The target is a winged helix-turn-helix domain-containing protein from Pseudomonas.

Target sequence: MDSTNQNINTCSTQSASIRSWLEAGKTITAGEALKQFSCFRLAARINDLRAEGMQISSRQIAVTNAQGKKVRVAEYELAKKVSA

Starting nanobody, numbered sequentially rather than by an antibody scheme: QVQLVESGGGSVQAGGSLRLSCAASGNFSSLLYMGWFRQGPGKEREGVASITISDGSTYYTDSVKGRFTISQDNAKNTIYLQMNSLKPEDTAMYFCAGIGIDDDTPGGGGLIDYWGRGTQVTVSS

Every structure and binding outcome described here is a computational prediction, and none comes from an experiment.

## Step 1: positions 29 and 99

Q: What happens with Ser29→Gly + Ile99→Phe, in the binder's CDR1 and CDR3 loops?

A: Predicted binding is much stronger, and this design becomes the baseline. Gly29 keeps the backbone hydrogen bond to target Asn65 and adds bonds to the backbone of target Ala66 and Gln67. Phe99, like isoleucine, rests against target Leu34 and Phe40. Elsewhere, binder Asp103 gains a salt bridge to target Lys69, while binder Ala97 and Gly109 lose contacts. Glycine's flexibility may help the backbones pair, or the ring may fill the hydrophobic patch better, but neither edit is tested alone.

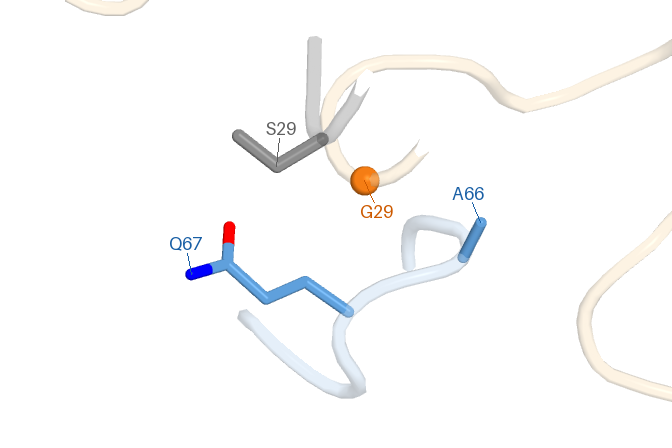
Ser29→Gly beside target Ala66 and Gln67, with the old side chain in gray, the new in orange and target residues in blue. Only one of the repeated predictions is pictured each time, with dashes for its possible hydrogen bonds; only those that persist from model to model count as bonds in the text.

## Step 2: position 30

Q: Does the extra methyl group of Ser30→Thr in CDR1 matter?

A: Predicted binding is essentially unchanged, so the baseline keeps serine. Both residues only graze target Asn65, which probably leaves the methyl little to act on.

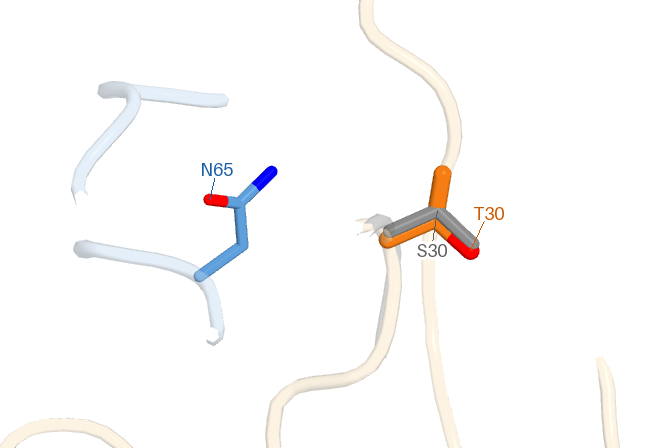
Ser30→Thr near target Asn65.

## Step 3: positions 32 and 33

Q: How does CDR1 take Leu32→His + Tyr33→Trp?

A: Predicted binding is far weaker, and both edits are dropped. In the baseline, Leu32 lies against target Val63, Asn65 and Val71, and Tyr33 against target Gly31 and Leu34. The variant cannot be placed reliably on the target. Polar histidine may suit the valines poorly, or tryptophan may be too large to lie against the helix.

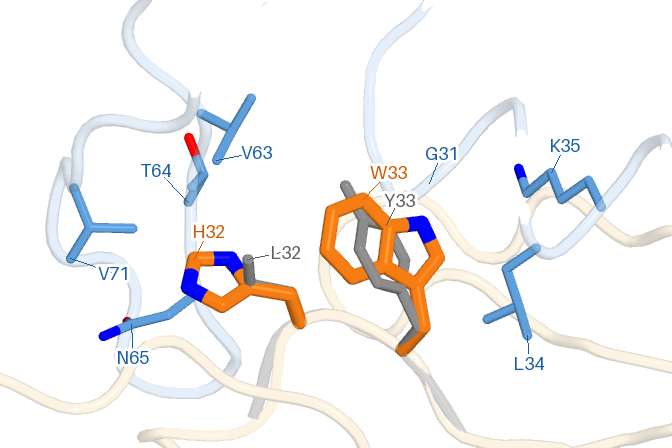
Leu32→His + Tyr33→Trp overlaid on the baseline pose, with target Gly31, Leu34, Val63, Asn65 and Val71.

## Step 4: position 50

Q: What comes of enlarging a CDR2 side chain with Ser50→Tyr?

A: The result is stronger predicted binding, and Tyr50 joins the baseline. Serine touches only target Leu34, whereas tyrosine also reaches target Lys35 and Ser38 and forms a hydrogen bond to the latter. The ring seems to cover the helix surface while carrying its hydroxyl to a partner in the next loop. Binder Ser54 also gains a hydrogen bond to the backbone of target Thr64.

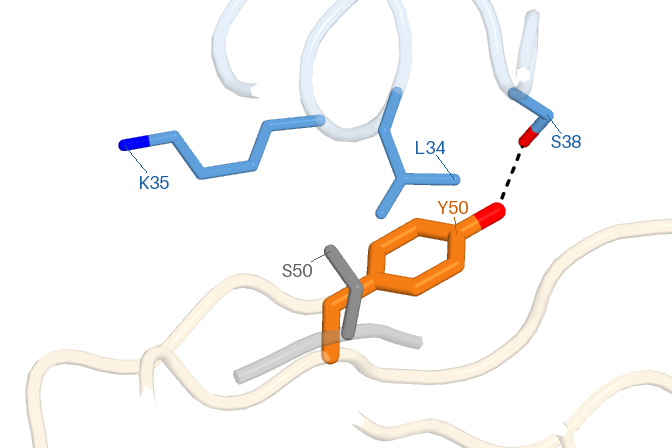
Ser50→Tyr with target Leu34, Lys35 and Ser38.

## Step 5: positions 31 and 59

Q: What follows from Leu31→Ala + Tyr59→Leu, in CDR1 and CDR2?

A: Much weaker predicted binding follows, so the baseline stands. There, Leu31 bonds backbone to backbone with target Ala66, and Tyr59 leans on target Lys35. No dependable pose emerges for the variant. Alanine could in principle make the same backbone bond, and the contacts do not reveal which edit does the damage.

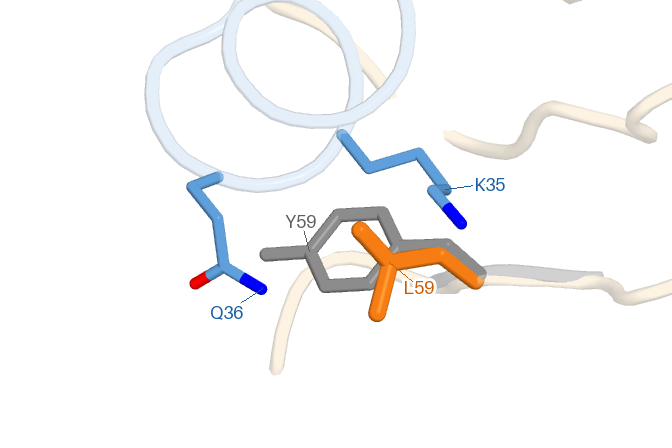
Tyr59→Leu superimposed on the baseline pose, beside target Lys35 and Gln36.

## Step 6: position 32

Q: Leu32→Phe exchanges one hydrophobic CDR1 residue for another, but with what effect?

A: Predicted binding becomes far weaker, and leucine stays. It fits against target Val63 and Asn65, while the phenylalanine variant has no trustworthy placement. Hydrophobicity alone is apparently not enough: this spot may accommodate a branched side chain better than a flat ring, which would also fit the histidine in step 3.

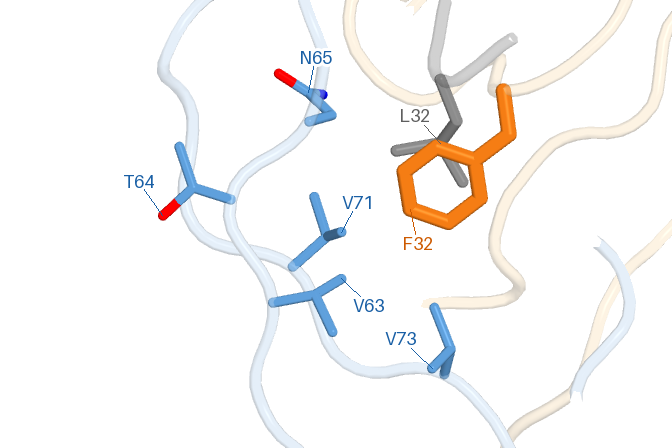
Leu32→Phe among target Val63, Thr64, Asn65, Val71 and Val73.

## Step 7: positions 50 and 111

Q: Where does Tyr50→Asn + Leu111→Tyr, in CDR2 and CDR3, leave the design?

A: It leaves predicted binding much weaker, and neither edit is kept. Asn50 merely brushes target Lys35, giving up tyrosine's packing and its bond to target Ser38. Tyr111 meets target Ala30 as leucine does. The binder also shifts, and its Asp113 loses contact with target Phe40. The losses at position 50 are a plausible cause, though the larger residue at 111 may contribute.

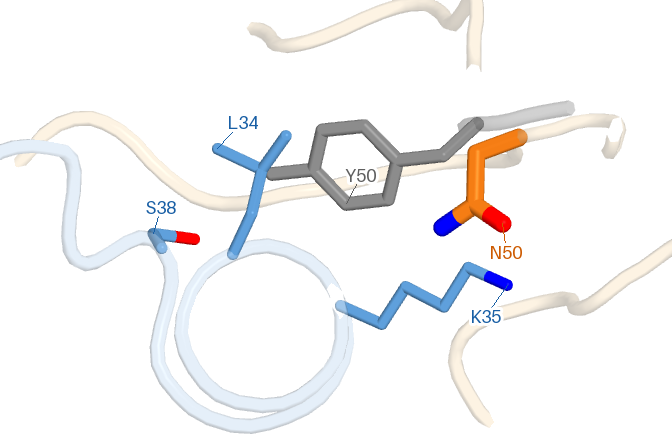
Tyr50→Asn with target Leu34, Lys35 and Ser38.

## Step 8: position 109

Q: What if a CDR3 glycine acquires a side chain through Gly109→Asp?

A: Predicted binding stays about level, and the edit is not adopted. Glycine only skims the target, while aspartate sits against target Ala43, Ala74 and Tyr76 and hydrogen bonds to that tyrosine. The cost of stripping water from a charged group may cancel the new contacts.

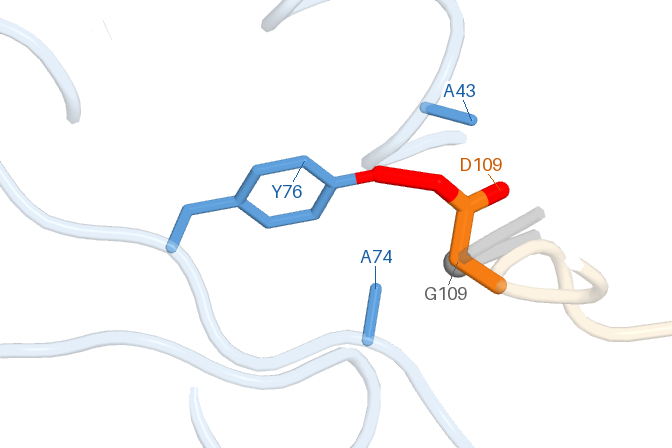
Gly109→Asp beside target Ala43, Ala74 and Tyr76.

## Step 9: positions 54 and 99

Q: How does the design respond to Ser54→Ile + Phe99→Tyr, in CDR2 and CDR3?

A: Predicted binding is weaker by a wide margin, so both are discarded. Baseline Ser54 touches target Thr64 and bonds to its backbone, and Phe99 contacts target Leu34 and Phe40. The variant's pose is too uncertain to read. Isoleucine trades a hydroxyl for bulk, and tyrosine brings a hydroxyl toward a hydrophobic patch; either could be responsible.

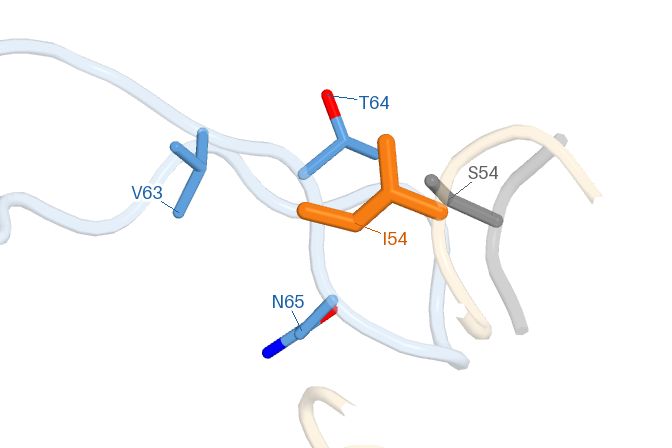
Ser54→Ile laid over the baseline pose, near target Val63, Thr64 and Asn65.

## Step 10: position 31

Q: Does moving a side-chain branch in CDR1, Leu31→Ile, make a difference?

A: Predicted binding hardly moves, and the baseline retains leucine. Both residues hold target Ala66 through a backbone hydrogen bond, which presumably depends little on where the side chain branches.

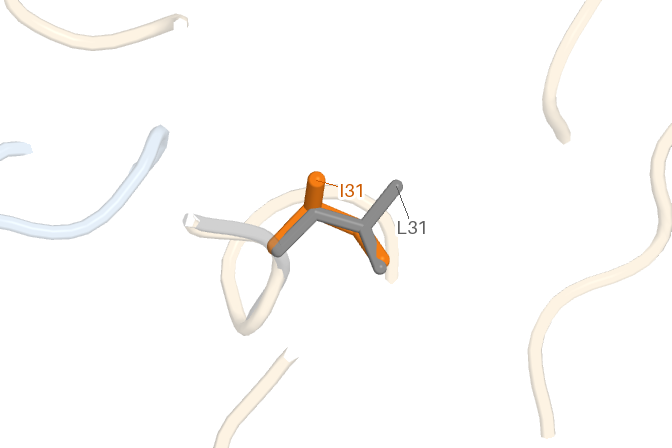
Leu31→Ile, with no target residue near enough to draw.

## Step 11: positions 99 and 111

Q: What does Phe99→Leu + Leu111→Met do within CDR3?

A: It gives similar predicted binding, so the baseline is unaltered. Leu99 keeps target Phe40 but loses target Leu34, while Met111 keeps target Ala30 and adds target Val73. The binder repositions, and its Ala97 regains target Phe40. These hydrophobic gains and losses may roughly balance.

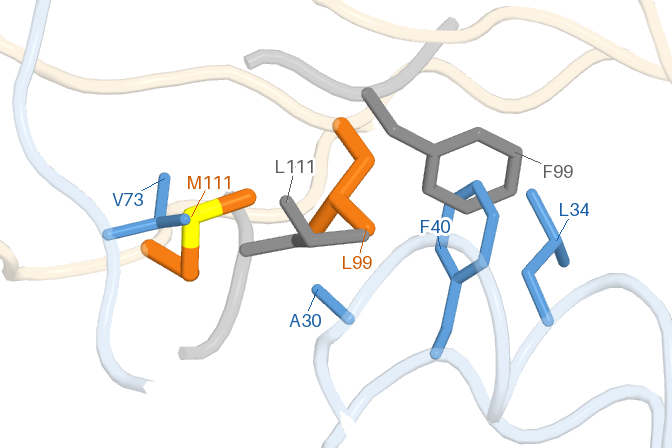
Phe99→Leu + Leu111→Met with target Ala30, Leu34, Phe40 and Val73.

## Step 12: positions 29 and 59

Q: How does Gly29→Gln + Tyr59→Glu, in CDR1 and CDR2, fare?

A: Predicted binding is weaker, and the pair is set aside. Gln29 preserves the backbone bonds to target Ala66 and Gln67 and lies against the latter, but loses the bond to target Asn65. Binder Phe28 also leaves target Ala66. Glu59 touches target Lys35 as tyrosine does, with no salt bridge despite the opposite charges. A disturbed CDR1 may be the cause, but Glu59 cannot be ruled out.

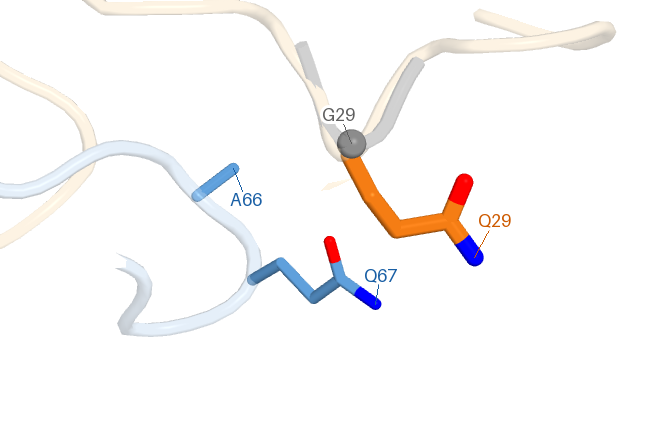
Gly29→Gln beside target Ala66 and Gln67.

## Step 13: position 54

Q: What is the effect of Ser54→Gly in CDR2?

A: The edit weakens predicted binding, so serine remains. Glycine loses the hydrogen bond to target Thr64 and scarcely reaches that residue, and binder Phe28 again parts from target Ala66. A small side chain here may help steady the loop against the target's strand.

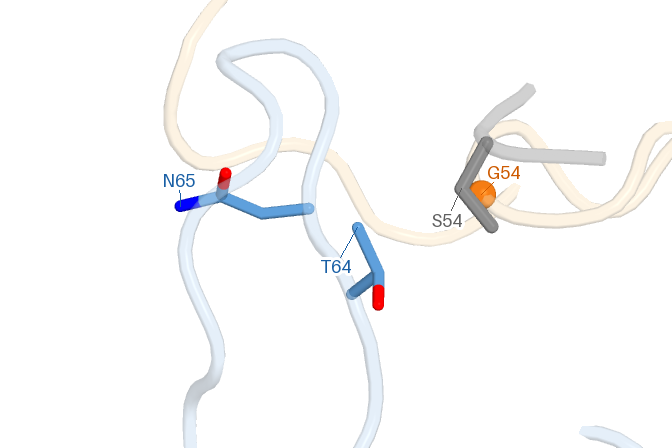
Ser54→Gly near target Thr64 and Asn65.

## Step 14: positions 59 and 103

Q: What about Tyr59→Thr + Asp103→Glu, in CDR2 and CDR3?

A: Predicted binding is stronger, and both edits enter the baseline. Thr59 maintains the contact with target Lys35. Asp103 by now has no consistent partner, whereas Glu103 forms a salt bridge with target Lys69, perhaps thanks to its longer reach. The credit cannot be divided between the edits. Binder Ser54 loses its hydrogen bond to target Thr64, so that bond appears dispensable.

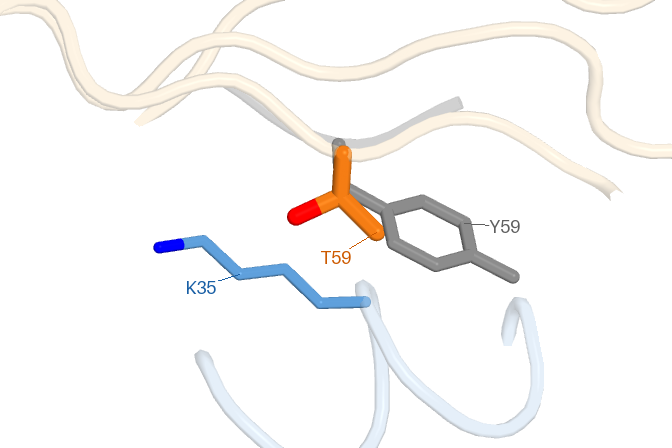
Tyr59→Thr beside target Lys35.

## Step 15: position 50

Q: How does Tyr50→Gln in CDR2 compare with the baseline?

A: Its predicted binding is weaker, and tyrosine is retained. Glutamine touches target Leu34 but neither Lys35 nor Ser38, and a new contact between binder Ile101 and target Val71 does not compensate. Together with serine and asparagine, this suggests that polarity without the ring's surface and reach is insufficient.

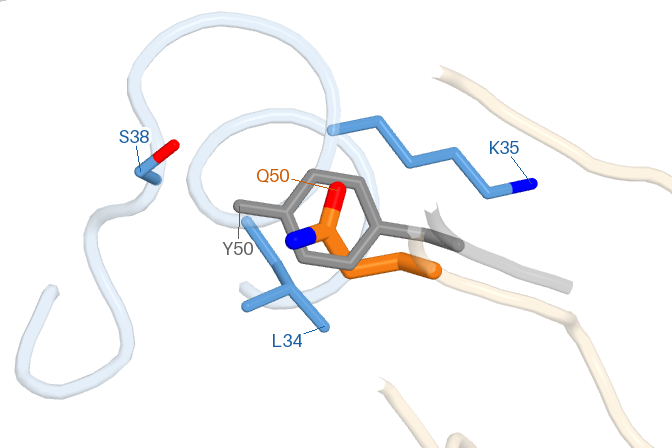
Tyr50→Gln with target Leu34, Lys35 and Ser38.

## Step 16: positions 30 and 101

Q: What results from Ser30→Asp + Ile101→Val, in CDR1 and CDR3?

A: There is no clear change in predicted binding, and the baseline carries on. Asp30 replaces a glancing contact with target Asn65 by a hydrogen bond to target Gln67. Binder position 101 moves from target Val73 to Val71, and binder Glu103 loses its salt bridge. One polar interaction may simply offset another.

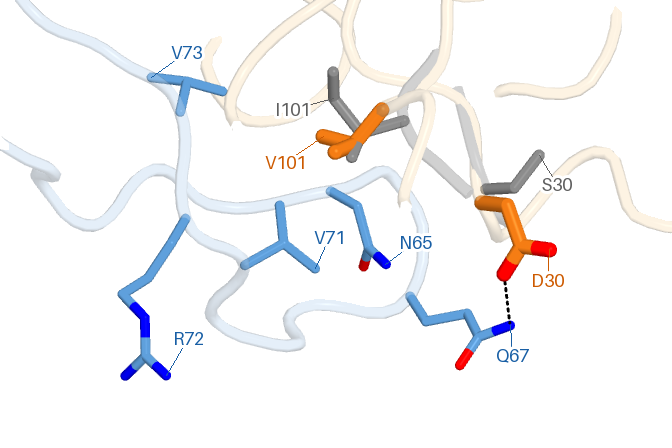
Ser30→Asp + Ile101→Val with target Asn65, Gln67, Val71, Arg72 and Val73.

## Step 17: position 108

Q: What happens when Gly108→Met puts a long side chain into CDR3?

A: Predicted binding is about the same, and glycine is kept. Gly108 pairs with the backbone of target Ala74, while methionine makes no lasting contact. The contacts do not explain why losing this bond costs so little.

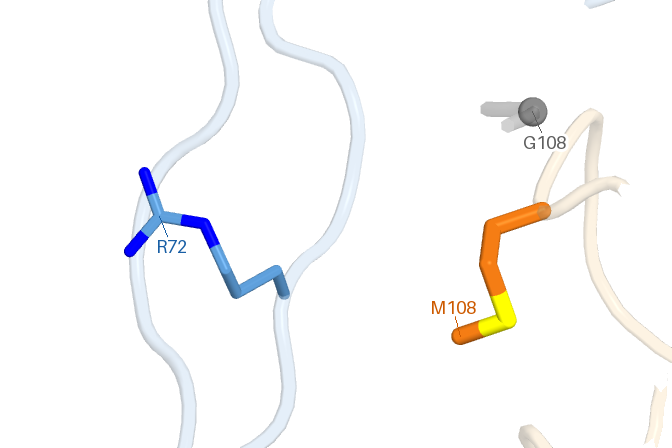
Gly108→Met near target Arg72.

## Step 18: position 33

Q: What does Tyr33→Pro do in CDR1?

A: It makes predicted binding far weaker and is rejected. Tyrosine covers target Gly31 and Leu34, while the proline variant finds no convincing pose. Proline both removes the aromatic surface and constrains the backbone, and either might explain the loss.

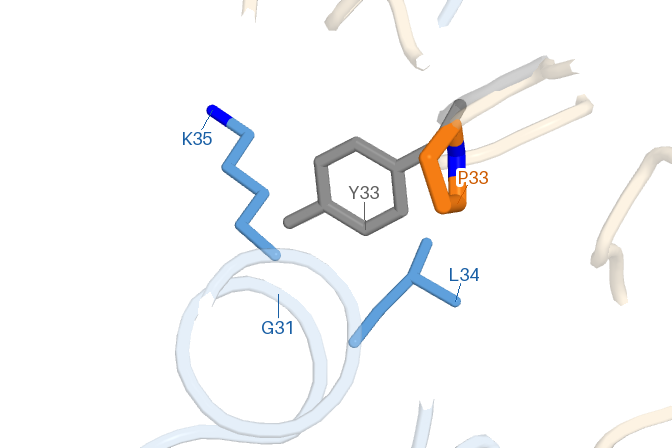
Tyr33→Pro overlaid on the baseline pose, with target Gly31, Leu34 and Lys35.

## Step 19: positions 33 and 113

Q: Tyr33→Asp + Asp113→Ile moves a negative charge from CDR3 to CDR1, with what outcome?

A: Predicted binding comes out weaker, and the baseline holds. Asp33 exchanges packing against target Gly31 and Leu34 for a salt bridge to target Lys35. Ile113 still touches target Phe40 but cannot keep the salt bridge to target Arg41. Binder Tyr50 and Phe99 also lose their packing against target Ser38 and Phe40, respectively. The new charge pair apparently cannot repay these losses.

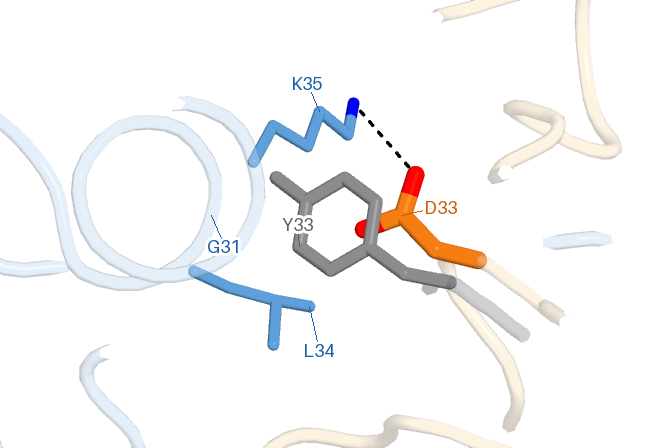
Tyr33→Asp with target Gly31, Leu34 and Lys35.

## The resulting design

The best design is the baseline from step 14, carrying Ser29→Gly + Ser50→Tyr + Tyr59→Thr + Ile99→Phe + Asp103→Glu. Its predicted binding is much stronger than that of the starting nanobody, and its interface is modelled with confidence.

Final sequence: QVQLVESGGGSVQAGGSLRLSCAASGNFGSLLYMGWFRQGPGKEREGVAYITISDGSTTYTDSVKGRFTISQDNAKNTIYLQMNSLKPEDTAMYFCAGFGIDEDTPGGGGLIDYWGRGTQVTVSS

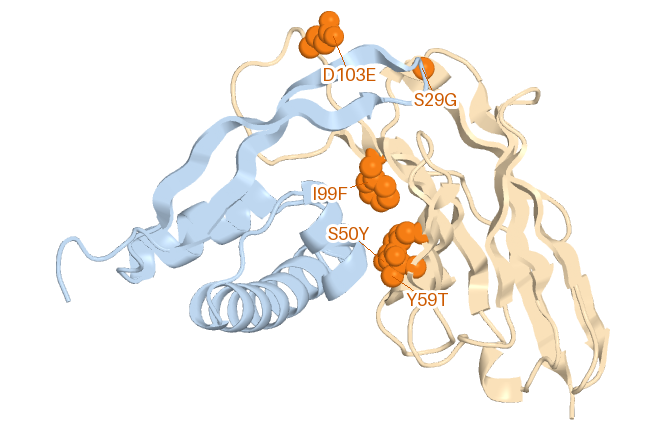
The whole final complex, with the target in pale blue, the binder in pale orange and side chains that differ from the start as orange spheres.

## What this target wants

The predictions favor hydrophobic cover over target Leu34 and Phe40, supplied by binder Tyr33, Tyr50 and Phe99 with framework Phe37 and Trp115. Tyrosine at 50 has the clearest support, combining a broad ring with a hydroxyl that reaches target Ser38. At 99, leucine also serves when accompanied by Met111.

Along target Val63 to Gln67, they favor backbone pairing through binder Gly29 and Leu31 or Ile31, with leucine at 32 and a small serine at 54. Acidic binder residues Glu103 and Asp113 meet target Lys69 and Arg41, and threonine suffices at 59, although none of these three positions is tested alone.

In the binder, the predictions argue against phenylalanine at 32, proline at 33, smaller polar residues at 50 and glycine at 54. Gln29, Ala31, His32, Trp33, Asp33, Ile54, Leu59, Glu59, Tyr99, Tyr111 and Ile113 are suspect, but appear only in paired edits. The edits at 30, 101, 108 and 109 change predicted binding little, even where they add contacts.